# Side-chain substitutions in a minibinder for a transporter substrate-binding protein

The target is a transporter substrate-binding domain-containing protein from Pseudomonadota.

Target sequence: MVKKQMLKYLPLVACLGMGSVAHADALSDIKSRGTLVCGTLGTSEPFSFQDPQTRQVVGYEIDLCKAIADDLGVKLDVKMISVAARIPELAGGRVDVVAANLGWTPERAKQIDYSYQHYVSPQKILLRRDDAGSLKTNADFAGKRVSAVAGSSSEAGAKRLIPDVTTVTFKDPPTAFVALQQRKVSGFVGSELMLLKFKQDAENSPVQLELIEEPLFVEPWGIGMRKGESALQAEVNKTLTKLENSGEMQKIFDRWFGPDSKFPTKRVFKVEEIKG

Starting binder sequence: SELKALLKEMRNIVNEALEIAQMKGIPLSDDEYKVIGKILRKIEEVKTVDDLEKLYDELEETYKERAKGGISVVVMILMSLLFAIEIYDYIYLN

In silico complex, binder last:
Amino acid sequence: MVKKQMLKYLPLVACLGMGSVAHADALSDIKSRGTLVCGTLGTSEPFSFQDPQTRQVVGYEIDLCKAIADDLGVKLDVKMISVAARIPELAGGRVDVVAANLGWTPERAKQIDYSYQHYVSPQKILLRRDDAGSLKTNADFAGKRVSAVAGSSSEAGAKRLIPDVTTVTFKDPPTAFVALQQRKVSGFVGSELMLLKFKQDAENSPVQLELIEEPLFVEPWGIGMRKGESALQAEVNKTLTKLENSGEMQKIFDRWFGPDSKFPTKRVFKVEEIKG
Amino acid sequence: SELKALLKEMRNIVNEALEIAQMKGIPLSDDEYKVIGKILRKIEEVKTVDDLEKLYDELEETYKERAKGGISVVVMILMSLLFAIEIYDYIYLN
């Protein structure tokens, strides 16, 4: 009877140790399944958006997901996710990685792991041209009302960096922008590229727009993963580093942001570890 | 088709509740994120009415457990999802 109980416990301990190491990680699951599931917004041109011709989700972040899937030797499956659900979708396992305009913050870094940065997003204030004579700098928005997308780093950054600012939040960029057009707020805080799109779209409208030239802050973006997925994180970082060192990262950037693109910008950053 | 429309509505319920919580500054714990994410994954896995019935039972069990702690974002999501399924069942399955 005693010998039987000792044998029961010894195998259980060994199995638990081996089981915890051998088959619990996301990278093993991805390779076994033959598919990398990449969560993306699908509503953030040119990072991720639906191609009007094919209706497939394409863009800068899709090209990164594809490169990762190719290096892993698996197929890519793209799933559209909401901004607010980026962390829940990872945590619940619907996606393996999040490539969804995912800015690094200290709070998020406690909940998820990030890849190296693949993009650095200047965060700026968009305002009406009529007000540009009196609202010239970020500090001039002290005590004013600004719009932002709910749950965005733009909302958090505005609250942190603009003294006595009132943030008015909306579920999506178009509604936050309309609040600026309707004079319900003095500024709209968001990523430079998104704000430039709204400025361009308003070129023929009665209400002309300007950007405050100096960024309110800059935000490194990474690919999000569940905490503790170090093997997957290493493979994602290996792919990003390979893209950078080969010049392919610059080619991917130029495809979506080059001088002949819909949103011409210059790459003033590189793939590297996010400096907290 | 009607099932697909319900599943889309259920996903919208979860996303809207998350958006409202963020607008109101209501923090969510890691456990709450995991529960909500599991709900979203389970909704996607539904292919048949039998799958929907299994999901209903899981949501109801989770609701009974979570409601012991009072009102929360997760409890509100669960109540709304259960209600949406009950309306669907009344209209299309009865």

Every structure and outcome here is a computed prediction, untested by experiment.

## 1. E19D and L40F

Our baseline is the starting binder. Its E19, in helix 1, grazes the target's A84 and K171, while its L40, in helix 2, rests against the target's E89. A colleague thinks E19D with L40F will weaken binding; do you agree?

The prediction sides with the colleague: binding is far weaker, and the mutant cannot be placed reliably on the target. Phenylalanine may be too bulky here, though the shortened acid could also be responsible.

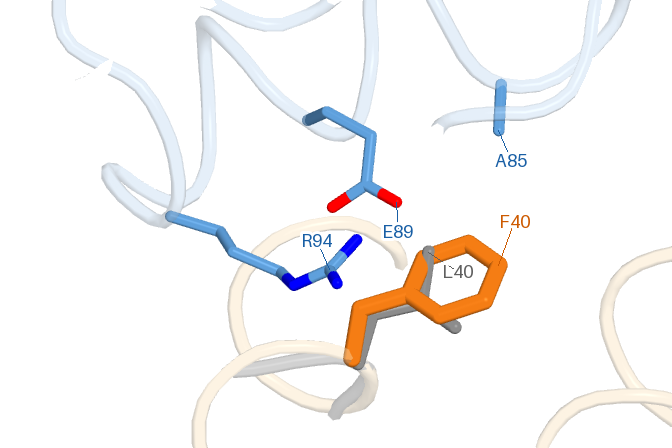
L40F is laid onto the baseline pose near target A85, E89 and R94, with the old side chain gray, the new one orange and target residues blue. Each close-up shows one of several predicted models, with close polar atoms joined by dashes; the text goes by what most predictions agree on, which may be fewer bonds.

## 2. N15Q, K34L and I36L

The binder's N15, in helix 1, hydrogen-bonds to target S82. In helix 2, K34 lies against target A91 and I36 against target P88. What are N15Q, K34L and I36L likely to do to binding?

They are predicted to diminish it greatly, so the baseline stays. No dependable pose emerges. Glutamine's extra carbon might misalign the hydrogen bond, but we cannot separate that from the effects of the new leucines.

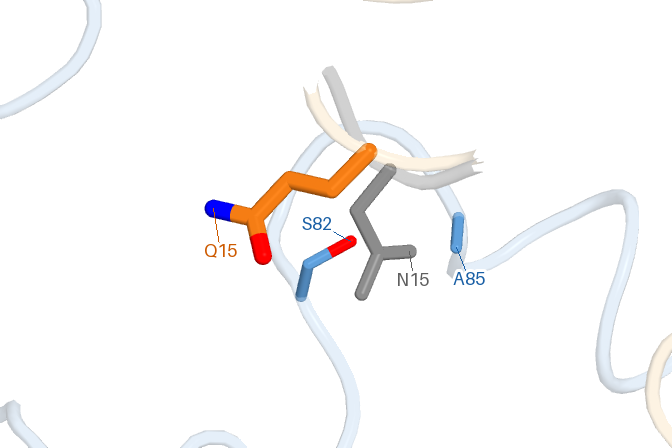
N15Q is overlaid on the baseline pose beside target S82 and A85.

## 3. N15R, E19D and D30H

This mutant combines N15R, at the binder's hydrogen bond to target S82, with E19D, beside target A84 and K171. It adds D30H in helix 2, where the aspartate just reaches target Q111. Would you keep it or drop it?

Drop it; predicted binding suffers badly, and its placement is uncertain. A long, charged arginine may be a poor substitute for a compact amide, although any of the three could contribute.

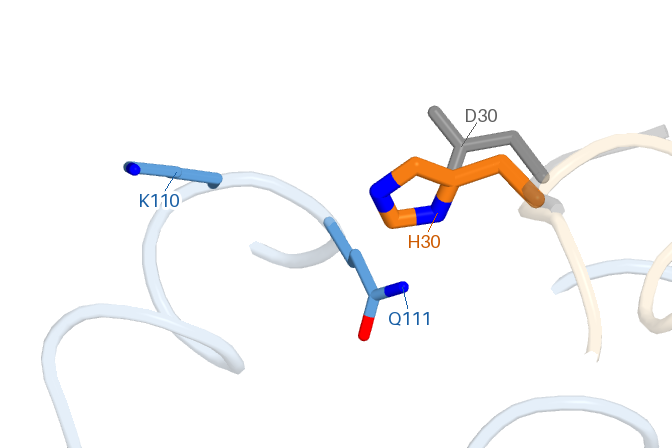
D30H is laid onto the baseline pose near target K110 and Q111.

## 4. D30P

Now take D30P alone, replacing the binder aspartate that brushes target Q111. How does this mutant bind compared with the baseline?

It is predicted to bind more tightly, and becomes the new baseline. The pose shifts, and P30 settles against target Q111. Proline is often comfortable at the beginning of a helix, so it may steady the start of helix 2 while giving the target a small nonpolar ring to lean on.

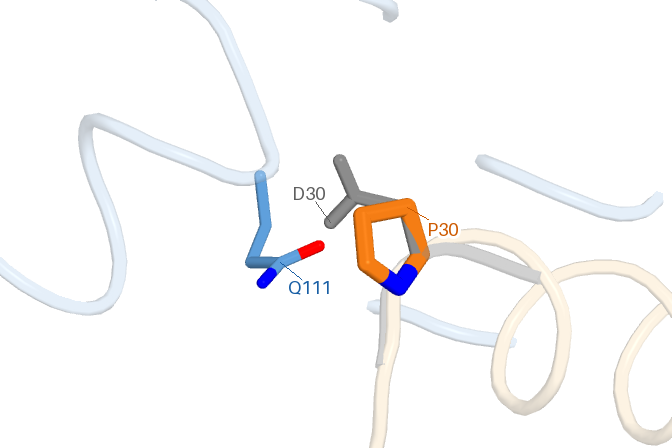
D30P appears beside target Q111, with the old binder laid onto the new pose.

## 5. N15L, L18W and D89E

In the binder's helix 1, N15 bonds to target S82 and L18 nestles among target A84, A85 and P88. The binder's D89, in helix 4, has no lasting target contact. How does predicted affinity change with N15L, L18W and D89E?

It falls steeply, and the mutant is set aside with no clear pose. Leucine cannot make asparagine's side-chain hydrogen bond, and tryptophan may overfill the shallow patch. Either could account for the loss.

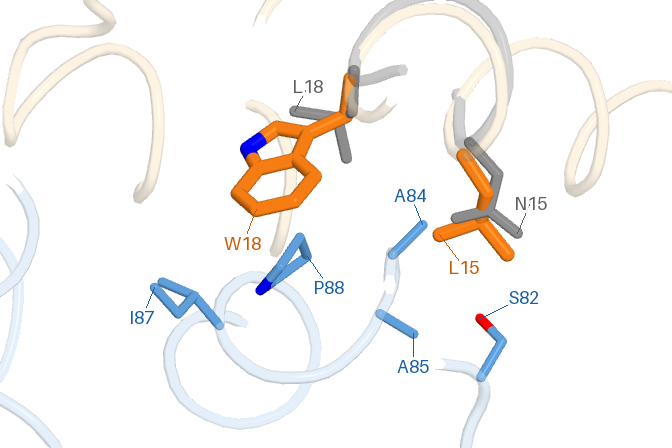
L18W and N15L are shown with target S82, A84, A85, I87 and P88.

## 6. R66G

R66G removes a long, charged side chain from the binder's helix 3, where it has no consistent contact with the target. Does the mutant hold on more tightly?

Seemingly not; its predicted grip stays similar, and the baseline keeps R66. The pose moves, but glycine finds no steady partner either, suggesting that this side chain matters little to the interface.

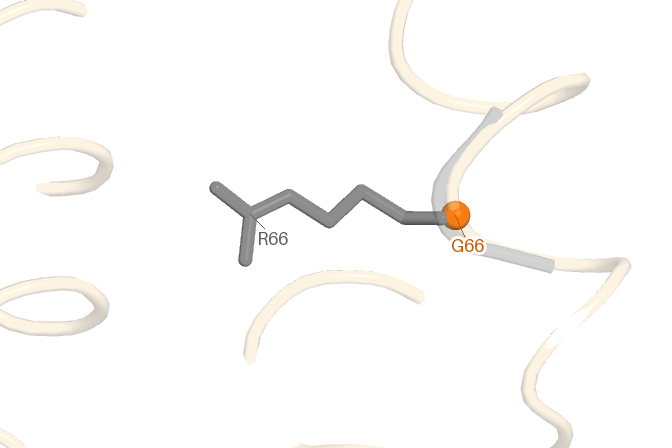
R66G is shown with the old binder laid onto the new pose and no target residue near enough to draw.

## 7. Y33N

The binder's Y33, in helix 2, lies across target I87, P88 and Q111. Y33N trades its aromatic ring for a small amide. Is it true, as a colleague suggests, that binding will be comparable?

No, it is predicted to be far weaker, and the baseline keeps tyrosine. There is no trustworthy pose to inspect. Losing the ring's broad packing surface is a plausible cause, at least with the rest of the sequence as it stands.

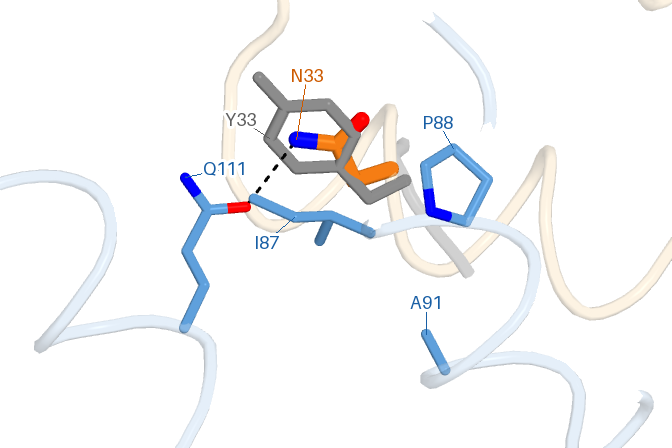
Y33N is shown among target I87, P88, A91 and Q111.

## 8. Q22H, G37Q and E44R

In the baseline, Q22 of helix 1 touches target G151. In helix 2, G37 skims target P88 and G92, while E44 forms salt bridges with target K79 and R94. What are Q22H, G37Q and E44R likely to do?

They sharply reduce predicted binding, leave the pose unresolved and are discarded. Arginine at position 44 would face positive target residues, so repulsion is a reasonable suspect. Glutamine may also crowd the space that glycine leaves open.

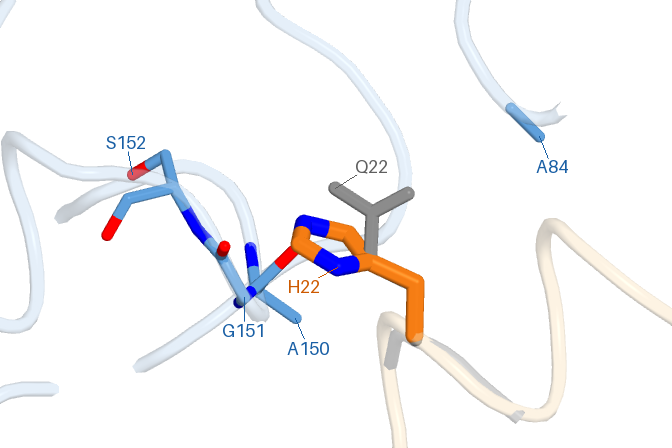
Q22H is overlaid on the baseline pose near target A84, A150, G151 and S152.

## 9. I36L and E60M

I36L moves the branch point of a binder side chain that presses on target P88. E60M changes a helix 3 residue with no stable target contact. Would you keep this pair?

Drop it; predicted binding suffers. The pose shifts, L36 only grazes target P88, and M60 gains no steady contact. Isoleucine's shape may fit the proline ring better, although an indirect effect of E60M remains possible.

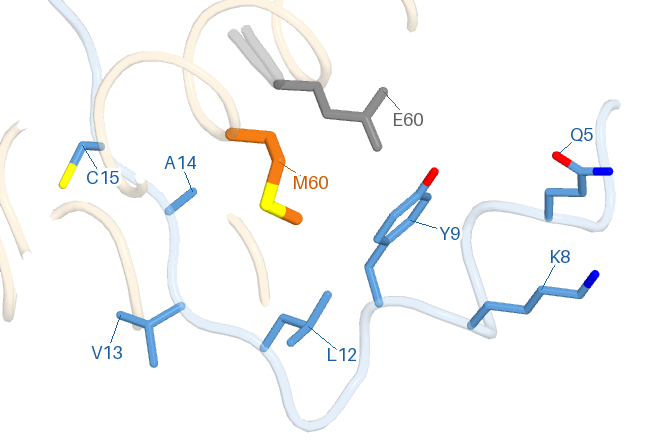
E60M is shown with target residues including K8, Y9, L12 and V13.

## 10. Q22V and Y33V

Q22V and Y33V put valine in place of the binder's glutamine against target G151 and its tyrosine against target I87, P88 and Q111. How does this mutant compare with the baseline?

It is predicted to bind far more weakly, with no convincing pose, and is not carried forward. Valine has a short reach, offers no side-chain hydrogen bond and is a relatively poor helix former, which could matter at either position.

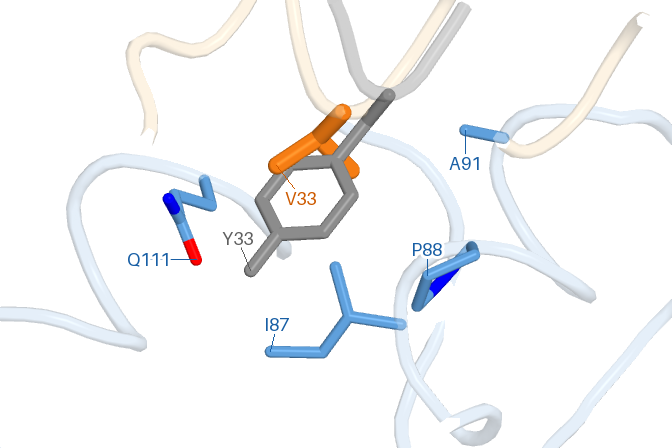
Y33V is shown with target I87, P88, A91 and Q111.

## 11. G37V and F83Y

G37V adds bulk where the binder passes close to target P88 and G92. F83Y adds a hydroxyl to a helix 4 residue that has no regular target partner. What happens to predicted affinity?

It drops a long way, so the baseline stands. The mutant has no reliable placement. Both mutants with a side chain at position 37 fare badly, hinting that space is tight there, though neither tests that position alone.

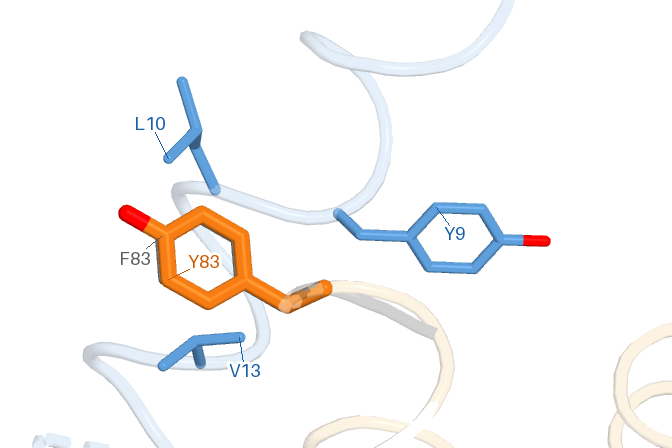
F83Y is laid onto the baseline pose near target Y9, L10 and V13.

## 12. E44G and R66L

E44G removes the binder acid that pairs with target K79 and R94, while R66L alters a helix 3 position without steady target contact. Does this mutant grip more firmly?

Seemingly not; its modelled grip loosens, and we retain the baseline. In the shifted pose, neither G44 nor L66 consistently touches the target. Since replacing R66 with glycine changes little, the lost salt bridges are the likelier cause.

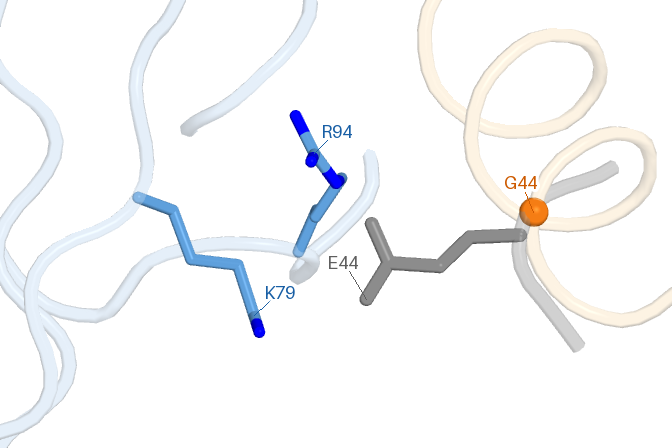
E44G is shown with target K79 and R94.

## 13. L18I

L18I keeps the size and nonpolar character of the binder residue that meets target A84, A85 and P88. One colleague expects poorer binding and another better; what is your opinion?

Binding is predicted to be poorer, so leucine stays. The pose shifts, and I18 still meets target A84 and A85 but loses P88. Branching nearer the backbone apparently keeps isoleucine from covering the whole patch.

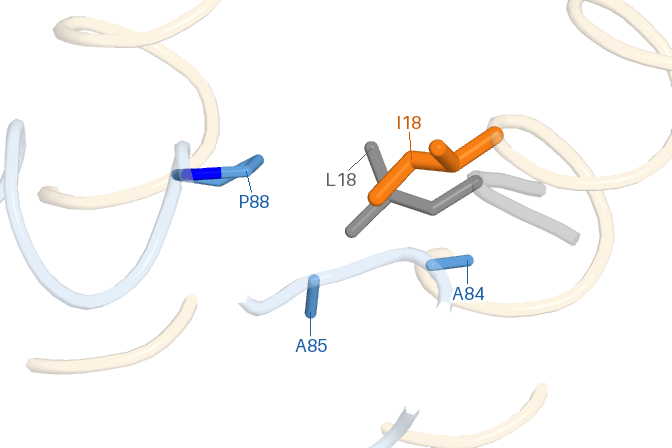
L18I is shown against target A84, A85 and P88.

## 14. Y33N, E44D and F83I

Here Y33N replaces the binder's ring against target I87, P88 and Q111. E44D shortens the acid paired with target K79 and R94, and F83I changes a helix 4 residue with no lasting target contact. What is this combination likely to do?

It is predicted to enhance binding greatly, and all three substitutions enter the baseline. The pose shifts. N33 lies against target I87 and P88 and hydrogen-bonds to Q111, D44 retains the salt bridges, and I83 has no steady partner.

Recall that Y33N alone is strongly unfavorable in the same baseline, so its effect depends on one or both companions. Perhaps the shorter acid, or repacking around I83, seats the binder where asparagine can reach its partners. The contacts do not settle which.

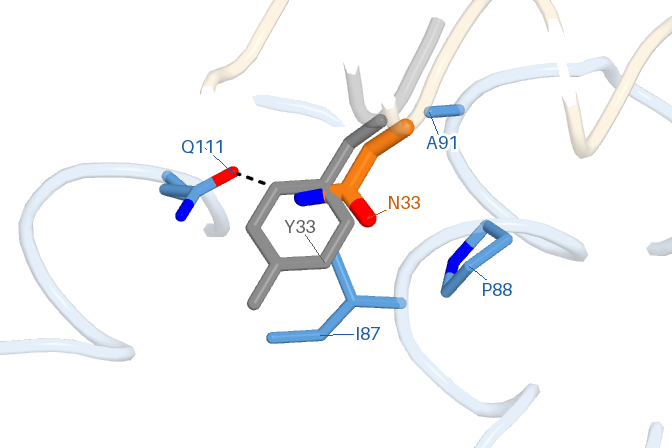
Y33N is shown beside target I87, P88, A91 and Q111.

## 15. E19D and Y56F

E19D shortens the binder acid that lightly touches target A84 and K171. Y56F removes a hydroxyl from helix 3, at a position without steady target contact. Would you keep this mutant or drop it?

Drop it; computed binding weakens. D19 still brushes target A84 but loses K171, and the binder's R11 comes near the like-charged target R94. These changes might carry a cost, but they do not tell us which substitution is responsible.

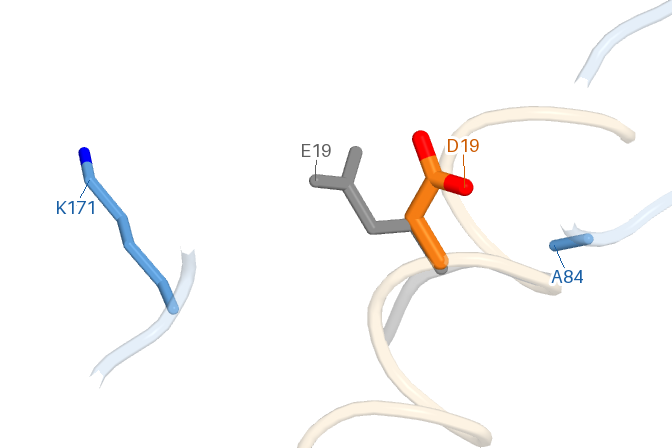
E19D is shown near target A84 and K171.

## 16. E19S and L55F

E19S puts a small, neutral side chain in place of that same glutamate beside target A84 and K171. L55F enlarges a binder residue in helix 3 with no consistent target contact. How does this mutant bind relative to the baseline?

It is predicted to bind more tightly, and both substitutions are kept. S19 just touches target A84, F55 has no steady target contact, and binder R11 again approaches target R94. These contacts resemble the previous mutant's, so they do not explain the opposite outcome. Removing the charge at position 19 may help, or phenylalanine may improve packing within the binder.

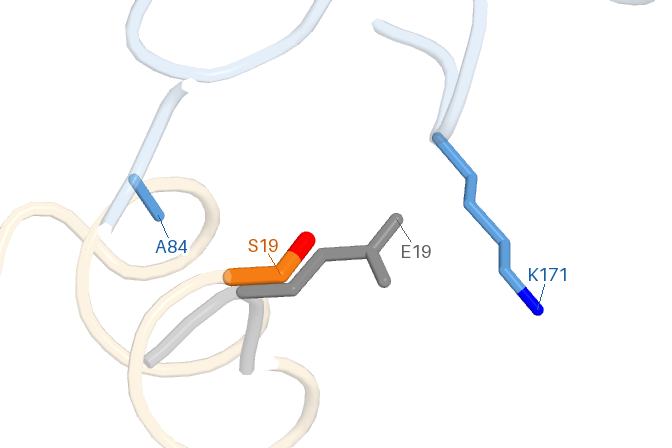
E19S is shown near target A84 and K171.

## What this target wants from a binder

The best design carries E19S, D30P, Y33N, E44D, L55F and F83I. It is predicted to bind far better than the start, with a confidently modelled interface.

Final binder sequence: SELKALLKEMRNIVNEALSIAQMKGIPLSPDENKVIGKILRKIDEVKTVDDLEKFYDELEETYKERAKGGISVVVMILMSLLIAIEIYDYIYLN

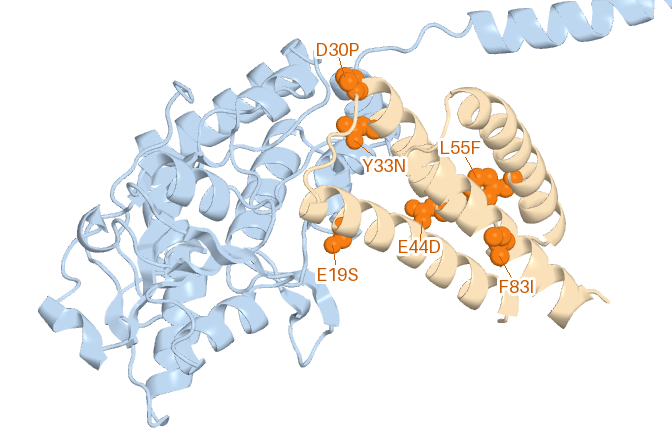
The whole final complex shows the target in pale blue and the binder in pale orange, with side chains that differ from the start as orange spheres.

The predictions favor a binder whose first two helices fit closely around the target helix bearing A84, A85, I87 and P88. Binder L18 and I36 supply nonpolar packing there, with L40 against target E89. Shape matters, since even isoleucine at position 18 lowers predicted affinity. Proline at position 30, against target Q111, is the only substitution predicted to help when made alone.

Polar contacts surround this patch. Binder N15 hydrogen-bonds to target S82, R41 to the backbone of target G92, and both N33 and the L28 backbone to target Q111. An acid is favored at position 44, where the final aspartate pairs with target R94. Asparagine at position 33 is favored only in the company of E44D and F83I; without them, tyrosine does far better.

The predictions argue against removing or reversing the charge at position 44, replacing N15, adding bulk at positions 18, 37 or 40, and placing aspartate at position 19. Each of those cautions comes from mutants with several substitutions, so treat them as provisional, and judge a side chain together with the sequence around it.